# Nanobody design review: a bacterial DUF1488 protein

The target was a bacterial DUF1488 domain-containing protein.

Target sequence: MDNVLAAPRLTNAGILFSVTVEFQQYQCLVPASTLSDLSHSKDPKLDLLDTYRAFQTKIEGVARRLIGAGIIGKPLVIGSGYFQ

Starting nanobody, numbered sequentially along the chain: EVQLVESGGGLVQPGGSLRLSCAASGRTSSINNMAWYRQAPGKGRELVAGITKRGRLKYADSVKGRFTISRDNAKNTLYLQMNSLRPEDTAVYYCAAGIDTLAGGGLLYLVFKEYWGQGTLVTVSS

Predicted complex (target, then binder):
């Protein structure tokens, strides 16, 4: 599946990204706090996009699990609790 | 792992019909969507029709009303009924299956994989 329309991008709320599930595209948001928790970093200058890329498979995989379970949002917010 | 084997391609005159089949074997219970794609010479691969595990359908606009995707879950077989065929339908048709696999400690997330068949050639020509 080709995800041509949605590259990850930094927003004031975190990293906005898309996943495609069952031939439909879903907008998702991973907050800065989730990225801080994943990286175990308290650095206020944490590079959020680089952190997203480092954990991208896991973040997108959580999004896919939630969407498959029928959890919806516009965008779907991926909080820290989904990672443990 | 999933294996996909397409069949039913061939030469047909414009206006004719063909039925493509795709037999799936292996971890077929994990398949959450299946689809037909096609690739014409010199062009990219495009979605023709897709079906989800729940039975939702998607068709490319160019085939709506002419092609019908269906699935026989008991036989793990995907079908594409192609009617009113046109020369522009000439392509290699590929079957694809999408699988999500649980991963991570405690199986926390899904990793998406697609499996592809070898393709079957459809030629629509006088």
């Amino acid at each position: 599946m080709d995800n041509v329309l949605a590259a990850p991008r930094l927003t004031n709320a975190g990293i906005l990204f898309s996943v495609t599930v069952e031939f439909q595209q879903y907008q998702c948001l991973v907050p800065a706090s989730t990225l801080s928790d994943l990286s175990h970093s308290k650095d206020p200058k944490l590079d959020l996009l680089d952190t997203y890329r480092a954990f991208q498979t896991k973040i997108e995989g959580v999004a896919r699990r939630l969407i498959g379970a029928g959890i919806i949002g516009k965008p779907l917010v991926i909080g820290s609790g989904y990672f443990q | 792992e999933v294996q996909l084997v397409e069949s039913g391609g061939g030469l047909v005159q414009p206006g004719g019909s063909l039925r493509l089949s795709c037999a799936a074997s292996g971890r077929t219970s994990s398949i959450n969507n299946m689809a037909w794609y096609r690739q014409a010479p010199g062009k990219g691969r495009e979605l023709v029709a897709g079906i989800t595990k729940r039975g939702r359908l998607k068709y490319a606009d160019s085939v709506k009303g002419r092609f019908t995707i269906s699935r026989d879950n008991a036989k793990n077989t995907l079908y594409l009924q192609m009617n009113s065929l046109r020369p522009e339908d000439t392509a290699v048709y590929y079957c694809a299956a999408g699988i999500d696999t649980l991963a991570g400690g405690g199986l926390l997330y899904l990793v998406f994989k697609e499996y592809w068949g070898q393709g079957t050639l459809v030629t629509v020509s006088s």

All structures and binding outcomes here were computed, and none was measured.

## CDR2 beside target residues E22 to Q24

The first design carried R56→Q, replacing a binder arginine that only grazed the target's Q24. The model rated it less likely to bind than the starting nanobody, which remained the current lead. It gave no reliable placement on the target, though losing a positive charge near the target's acidic E22 may have mattered.

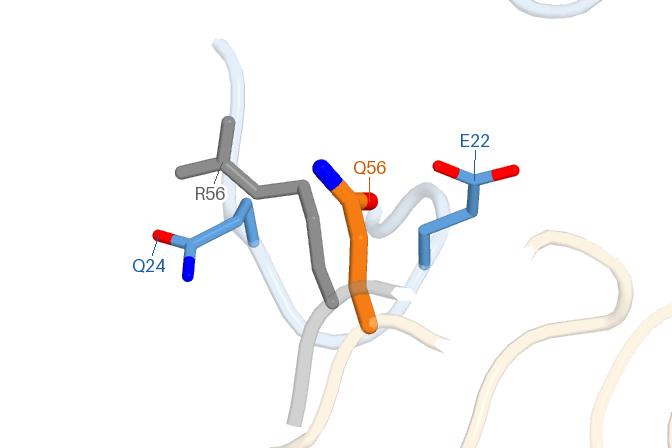
R56→Q near target E22 and Q24, with the old side chain gray, the new one orange and target residues blue. The close-ups each come from a single predicted structure, whose polar contacts are dashed; the discussion ignores those that don't recur across predictions.

T52→K changed a binder threonine that rested against the target's E22 and F23. Predicted binding became far less likely, and the model could not settle on a bound arrangement. A compact residue probably fitted here in a way that long lysine could not, despite a charge complementary to E22.

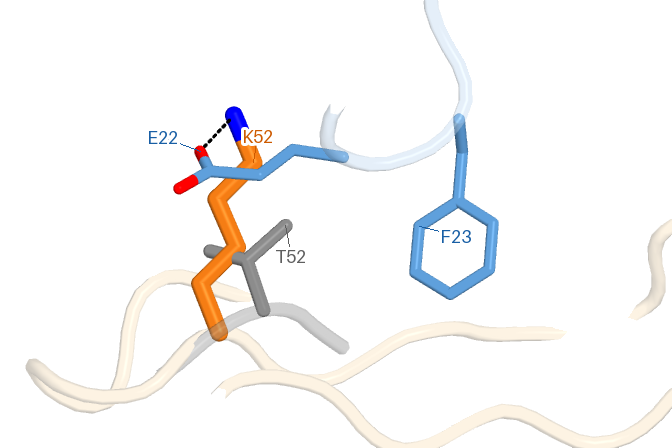
T52→K beside target E22 and F23.

## CDR3 near target R65

L107→G removed a binder side chain that had no consistent contact with the target. By the model, this design was more likely to bind, and it became the current lead. G107 only brushed the target's R65, so contacts explained little. Glycine's flexibility may have helped the neighboring loop residues settle.

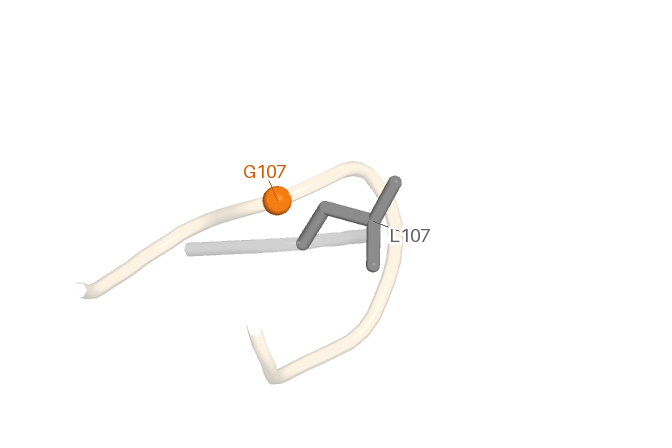
L107→G, with no target residue close enough to draw.

Next came L108→F, where the binder's leucine made a backbone hydrogen bond to the target's R65. The modelled likelihood of binding rose, and the edit joined G107 in the current lead. F108 kept the hydrogen bond and lay against the target's V62, F83 and Q84. Its broad ring probably covered this largely hydrophobic patch more fully than leucine had.

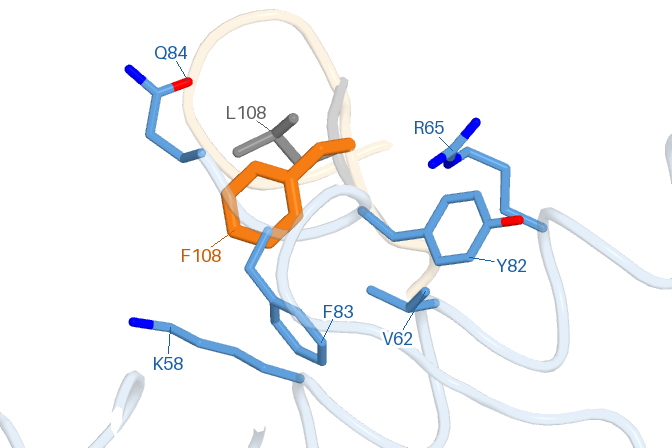
L108→F among target K58, V62, R65, Y82, F83 and Q84.

## CDR2 around target E22 and F23

I51→Y altered a binder residue in marginal contact with the target's F23. The design was far less likely to bind, by the model, and was set aside. Tyrosine touched F23 just as faintly, leaving the loss unexplained by contacts. This position usually points into the nanobody's own fold, so a bulky ring may have distorted CDR2.

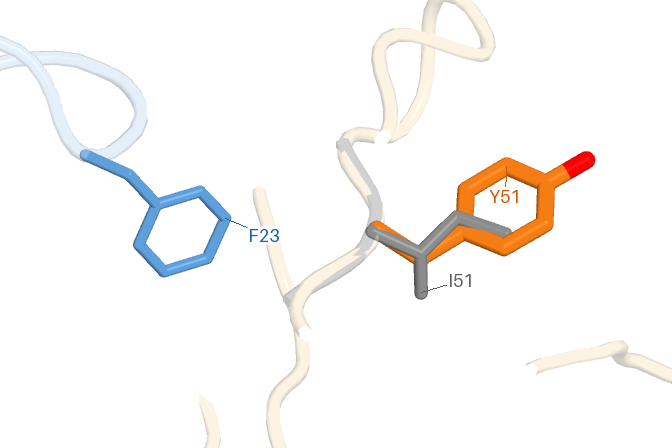
I51→Y near target F23.

T52→W put tryptophan where the binder's threonine met the target's E22 and F23. The model judged binding far less likely than for the current lead and found no convincing complex. With lysine and tryptophan faring alike despite their different chemistry, limited room was the simplest interpretation.

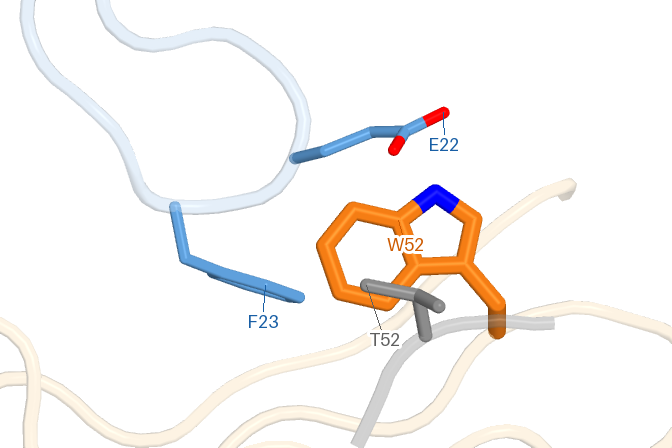
T52→W beside target E22 and F23.

R56→N replaced a binder arginine that, in the current lead, formed a salt bridge with the target's E22. This design came out less likely to bind in the prediction. N56 held no lasting contact, and the binder's F108 also lost its packing against the target's Q84. Short, neutral asparagine presumably lacked the reach and charge to pair with E22.

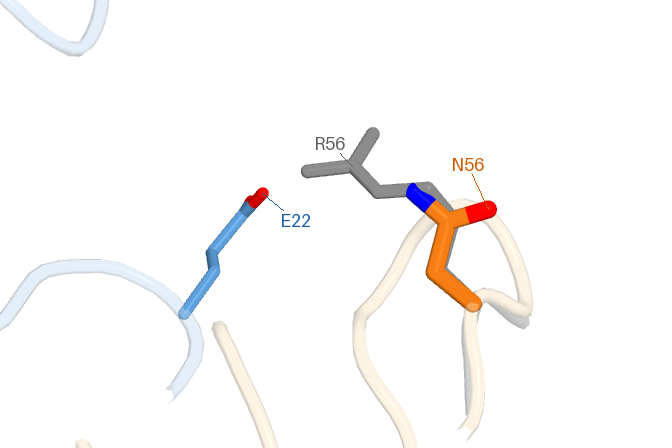
R56→N with target E22.

## CDR3 along the target helix

F112→Y added a hydroxyl to the binder ring that lay against the target's R64. Binding was less likely by the model, so phenylalanine stayed. Y112 still packed against R64, and the contacts offered no explanation. The polar hydroxyl may have been awkward to accommodate.

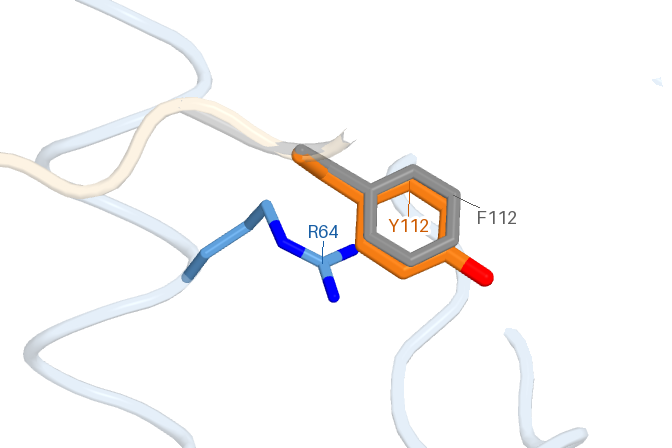
F112→Y beside target R64.

F112→L exchanged the same ring on the target's R64 for a branched aliphatic side chain. The model rated this design far less likely to bind and could not place it with confidence. A flat aromatic face can stack against arginine's charged group, an interaction that was probably important here and that leucine cannot supply.

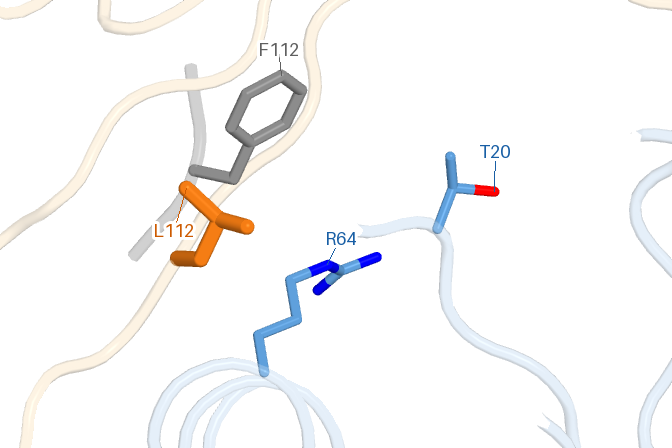
F112→L with target T20 and R64.

The binder's D100 formed a salt bridge with that same target arginine, and the next design carried D100→W. Its predicted chance of binding fell steeply, with no dependable complex to inspect. Tryptophan could not pair with R64 as an acid does, though its bulk may also have contributed.

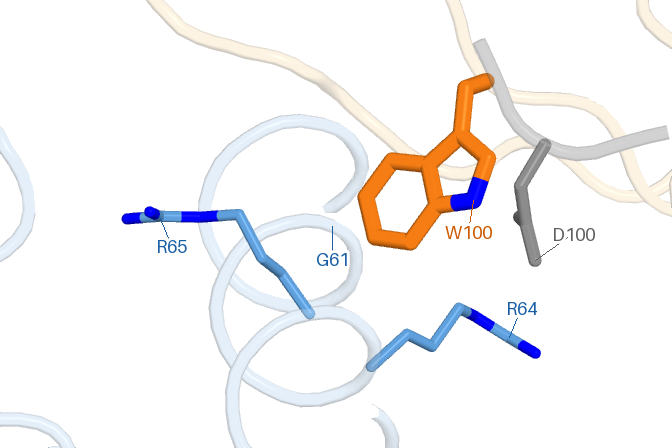
D100→W near target G61, R64 and R65.

Y109→L changed a binder tyrosine that lay across the target's K58, G61 and V62. By the model, the design was far less likely to bind, and the current lead stood. The bound position became uncertain. Glycine leaves a shallow, open spot on a helix, and a flat ring probably covered the surface around G61 better than leucine could.

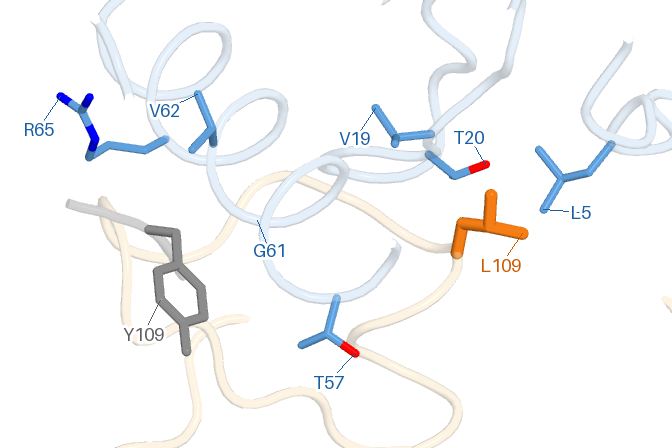
Y109→L laid onto the earlier design's pose, with target residues including T57, G61, V62 and R65.

## CDR1 and CDR2 facing the target loop

G50→Y introduced a side chain where the binder's glycine just reached the target's F23. Binding became far less likely in the model, which produced no trustworthy arrangement. The absence of a side chain had probably left room for F23, and tyrosine may have filled that space.

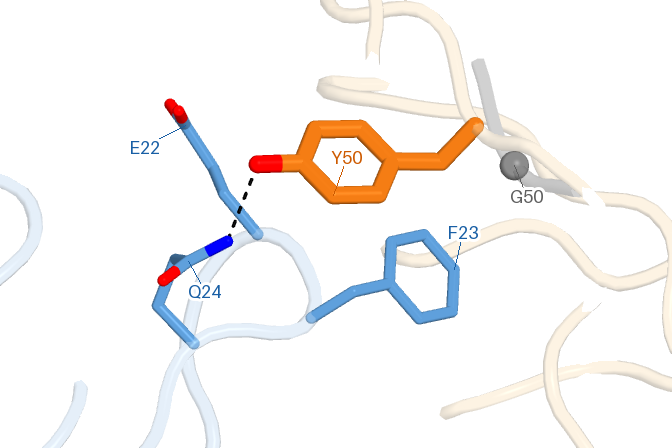
G50→Y near target E22, F23 and Q24.

R56→H substituted histidine for the binder arginine paired with the target's E22. The model found the design less likely to bind, and arginine was retained. H56 made no stable contact with the target. Histidine is mostly uncharged at neutral pH, so this result, like those for glutamine and asparagine, suggested a preference for a long, positive side chain.

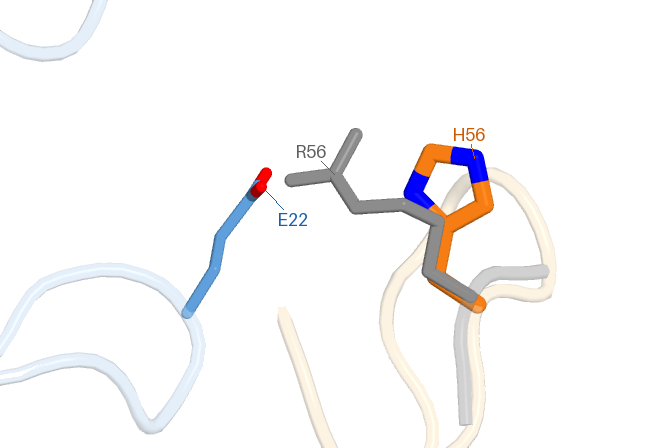
R56→H with target E22.

In CDR1, N33→Q lengthened a binder amide that sat against the target's F23. This design was more likely to bind, according to the model, and became the current lead, with G107 and F108 carried along. Q33 packed against the same residue, so no new partner explained the gain. Its extra methylene may have fitted the ring more closely.

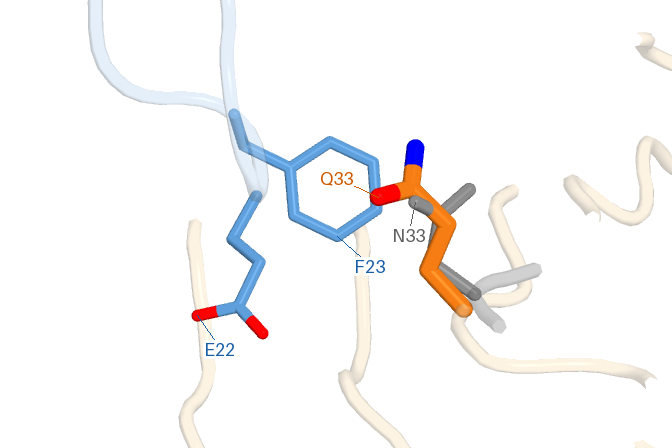
N33→Q beside target E22 and F23.

## The CDR3 backbone at target G61

L110→G removed a binder side chain that lay against the target's R64 and R65, at a position joined to the target's G61 by a hydrogen bond between backbones. The prediction made it far less likely to bind, and its placement was unresolved. Glycine could in principle keep that bond, but losing leucine's packing and loosening the loop probably undermined it.

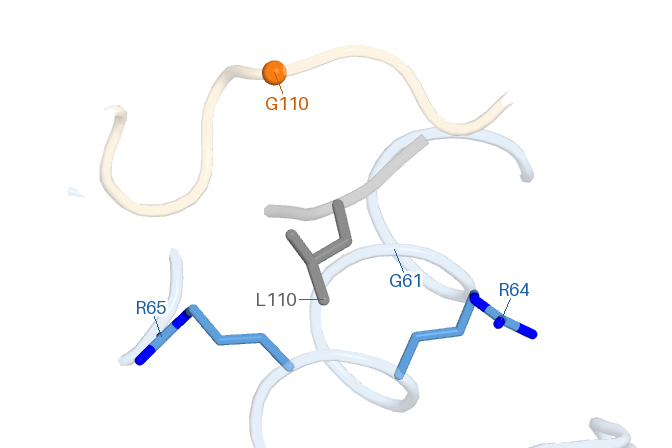
L110→G laid onto the earlier design's pose, with target G61, R64 and R65.

## The surroundings of target F23

K58→P replaced the binder's CDR2 lysine, which packed against the target's F23. The model put this design far below the current lead in likelihood of binding, and no well-defined complex emerged. Proline lacks both lysine's long hydrocarbon stem and a backbone NH, so it may have cost packing while disturbing the binder's strand.

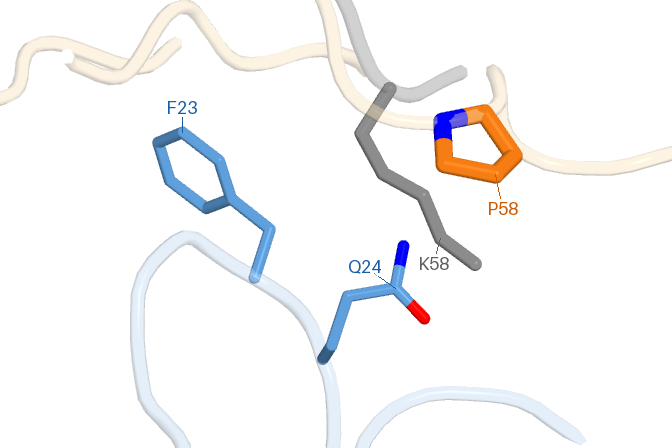
K58→P laid onto the earlier design's pose, with target F23 and Q24.

M34→F changed a binder CDR1 methionine with only a glancing contact to the target's F23. The design was about as likely to bind, by the model, and the edit was not carried forward. F34 made similarly slight contact. This position normally faces the nanobody's core, which apparently accepted either hydrophobic residue.

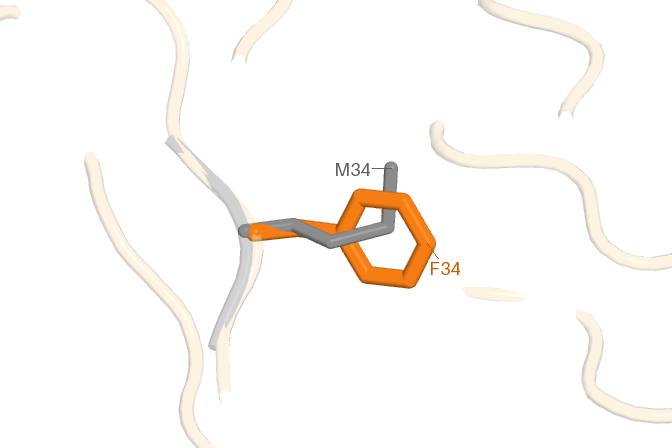
M34→F, with no target residue close enough to draw.

## The whole interface

The best design of the series combined N33→Q, L107→G and L108→F. The model rated it far more likely to bind than the starting nanobody and was confident of its interface.

Final sequence: EVQLVESGGGLVQPGGSLRLSCAASGRTSSINQMAWYRQAPGKGRELVAGITKRGRLKYADSVKGRFTISRDNAKNTLYLQMNSLRPEDTAVYYCAAGIDTLAGGGGFYLVFKEYWGQGTLVTVSS

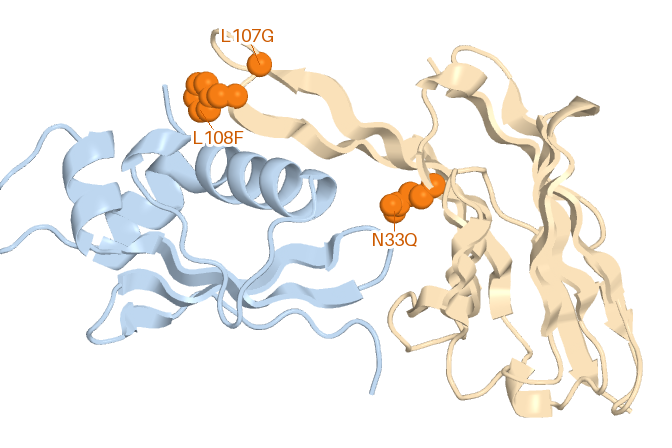
The final complex, with the target pale blue, the binder pale orange and side chains that differ from the start as orange spheres.

The predictions favored a binder that held both the target's E22–F23 loop and its helix from T57 to R65. At the loop, the binder's Q33, A35, L47, T52 and K58 surrounded F23, while the long, positive R56 paired with E22. Glutamine was preferred to asparagine at position 33. The edits to avoid were bulky replacements at 50 to 52, neutral residues at 56 and proline at 58.

Along the helix, the predictions favored an acid at binder position 100 and an aromatic ring at 112, preferably phenylalanine, both meeting the target's R64. They also favored tyrosine at 109 over the target's T57, K58, G61 and V62, and leucine at 110 against R64 and R65, with its backbone bonded to G61. Phenylalanine at 108 suited the patch around the target's F83, with glycine preferred beside it at 107. Here the changes to avoid were trading the rings at 109 or 112 for leucine, replacing the acid at 100 with a bulky neutral residue, and stripping the side chain from 110.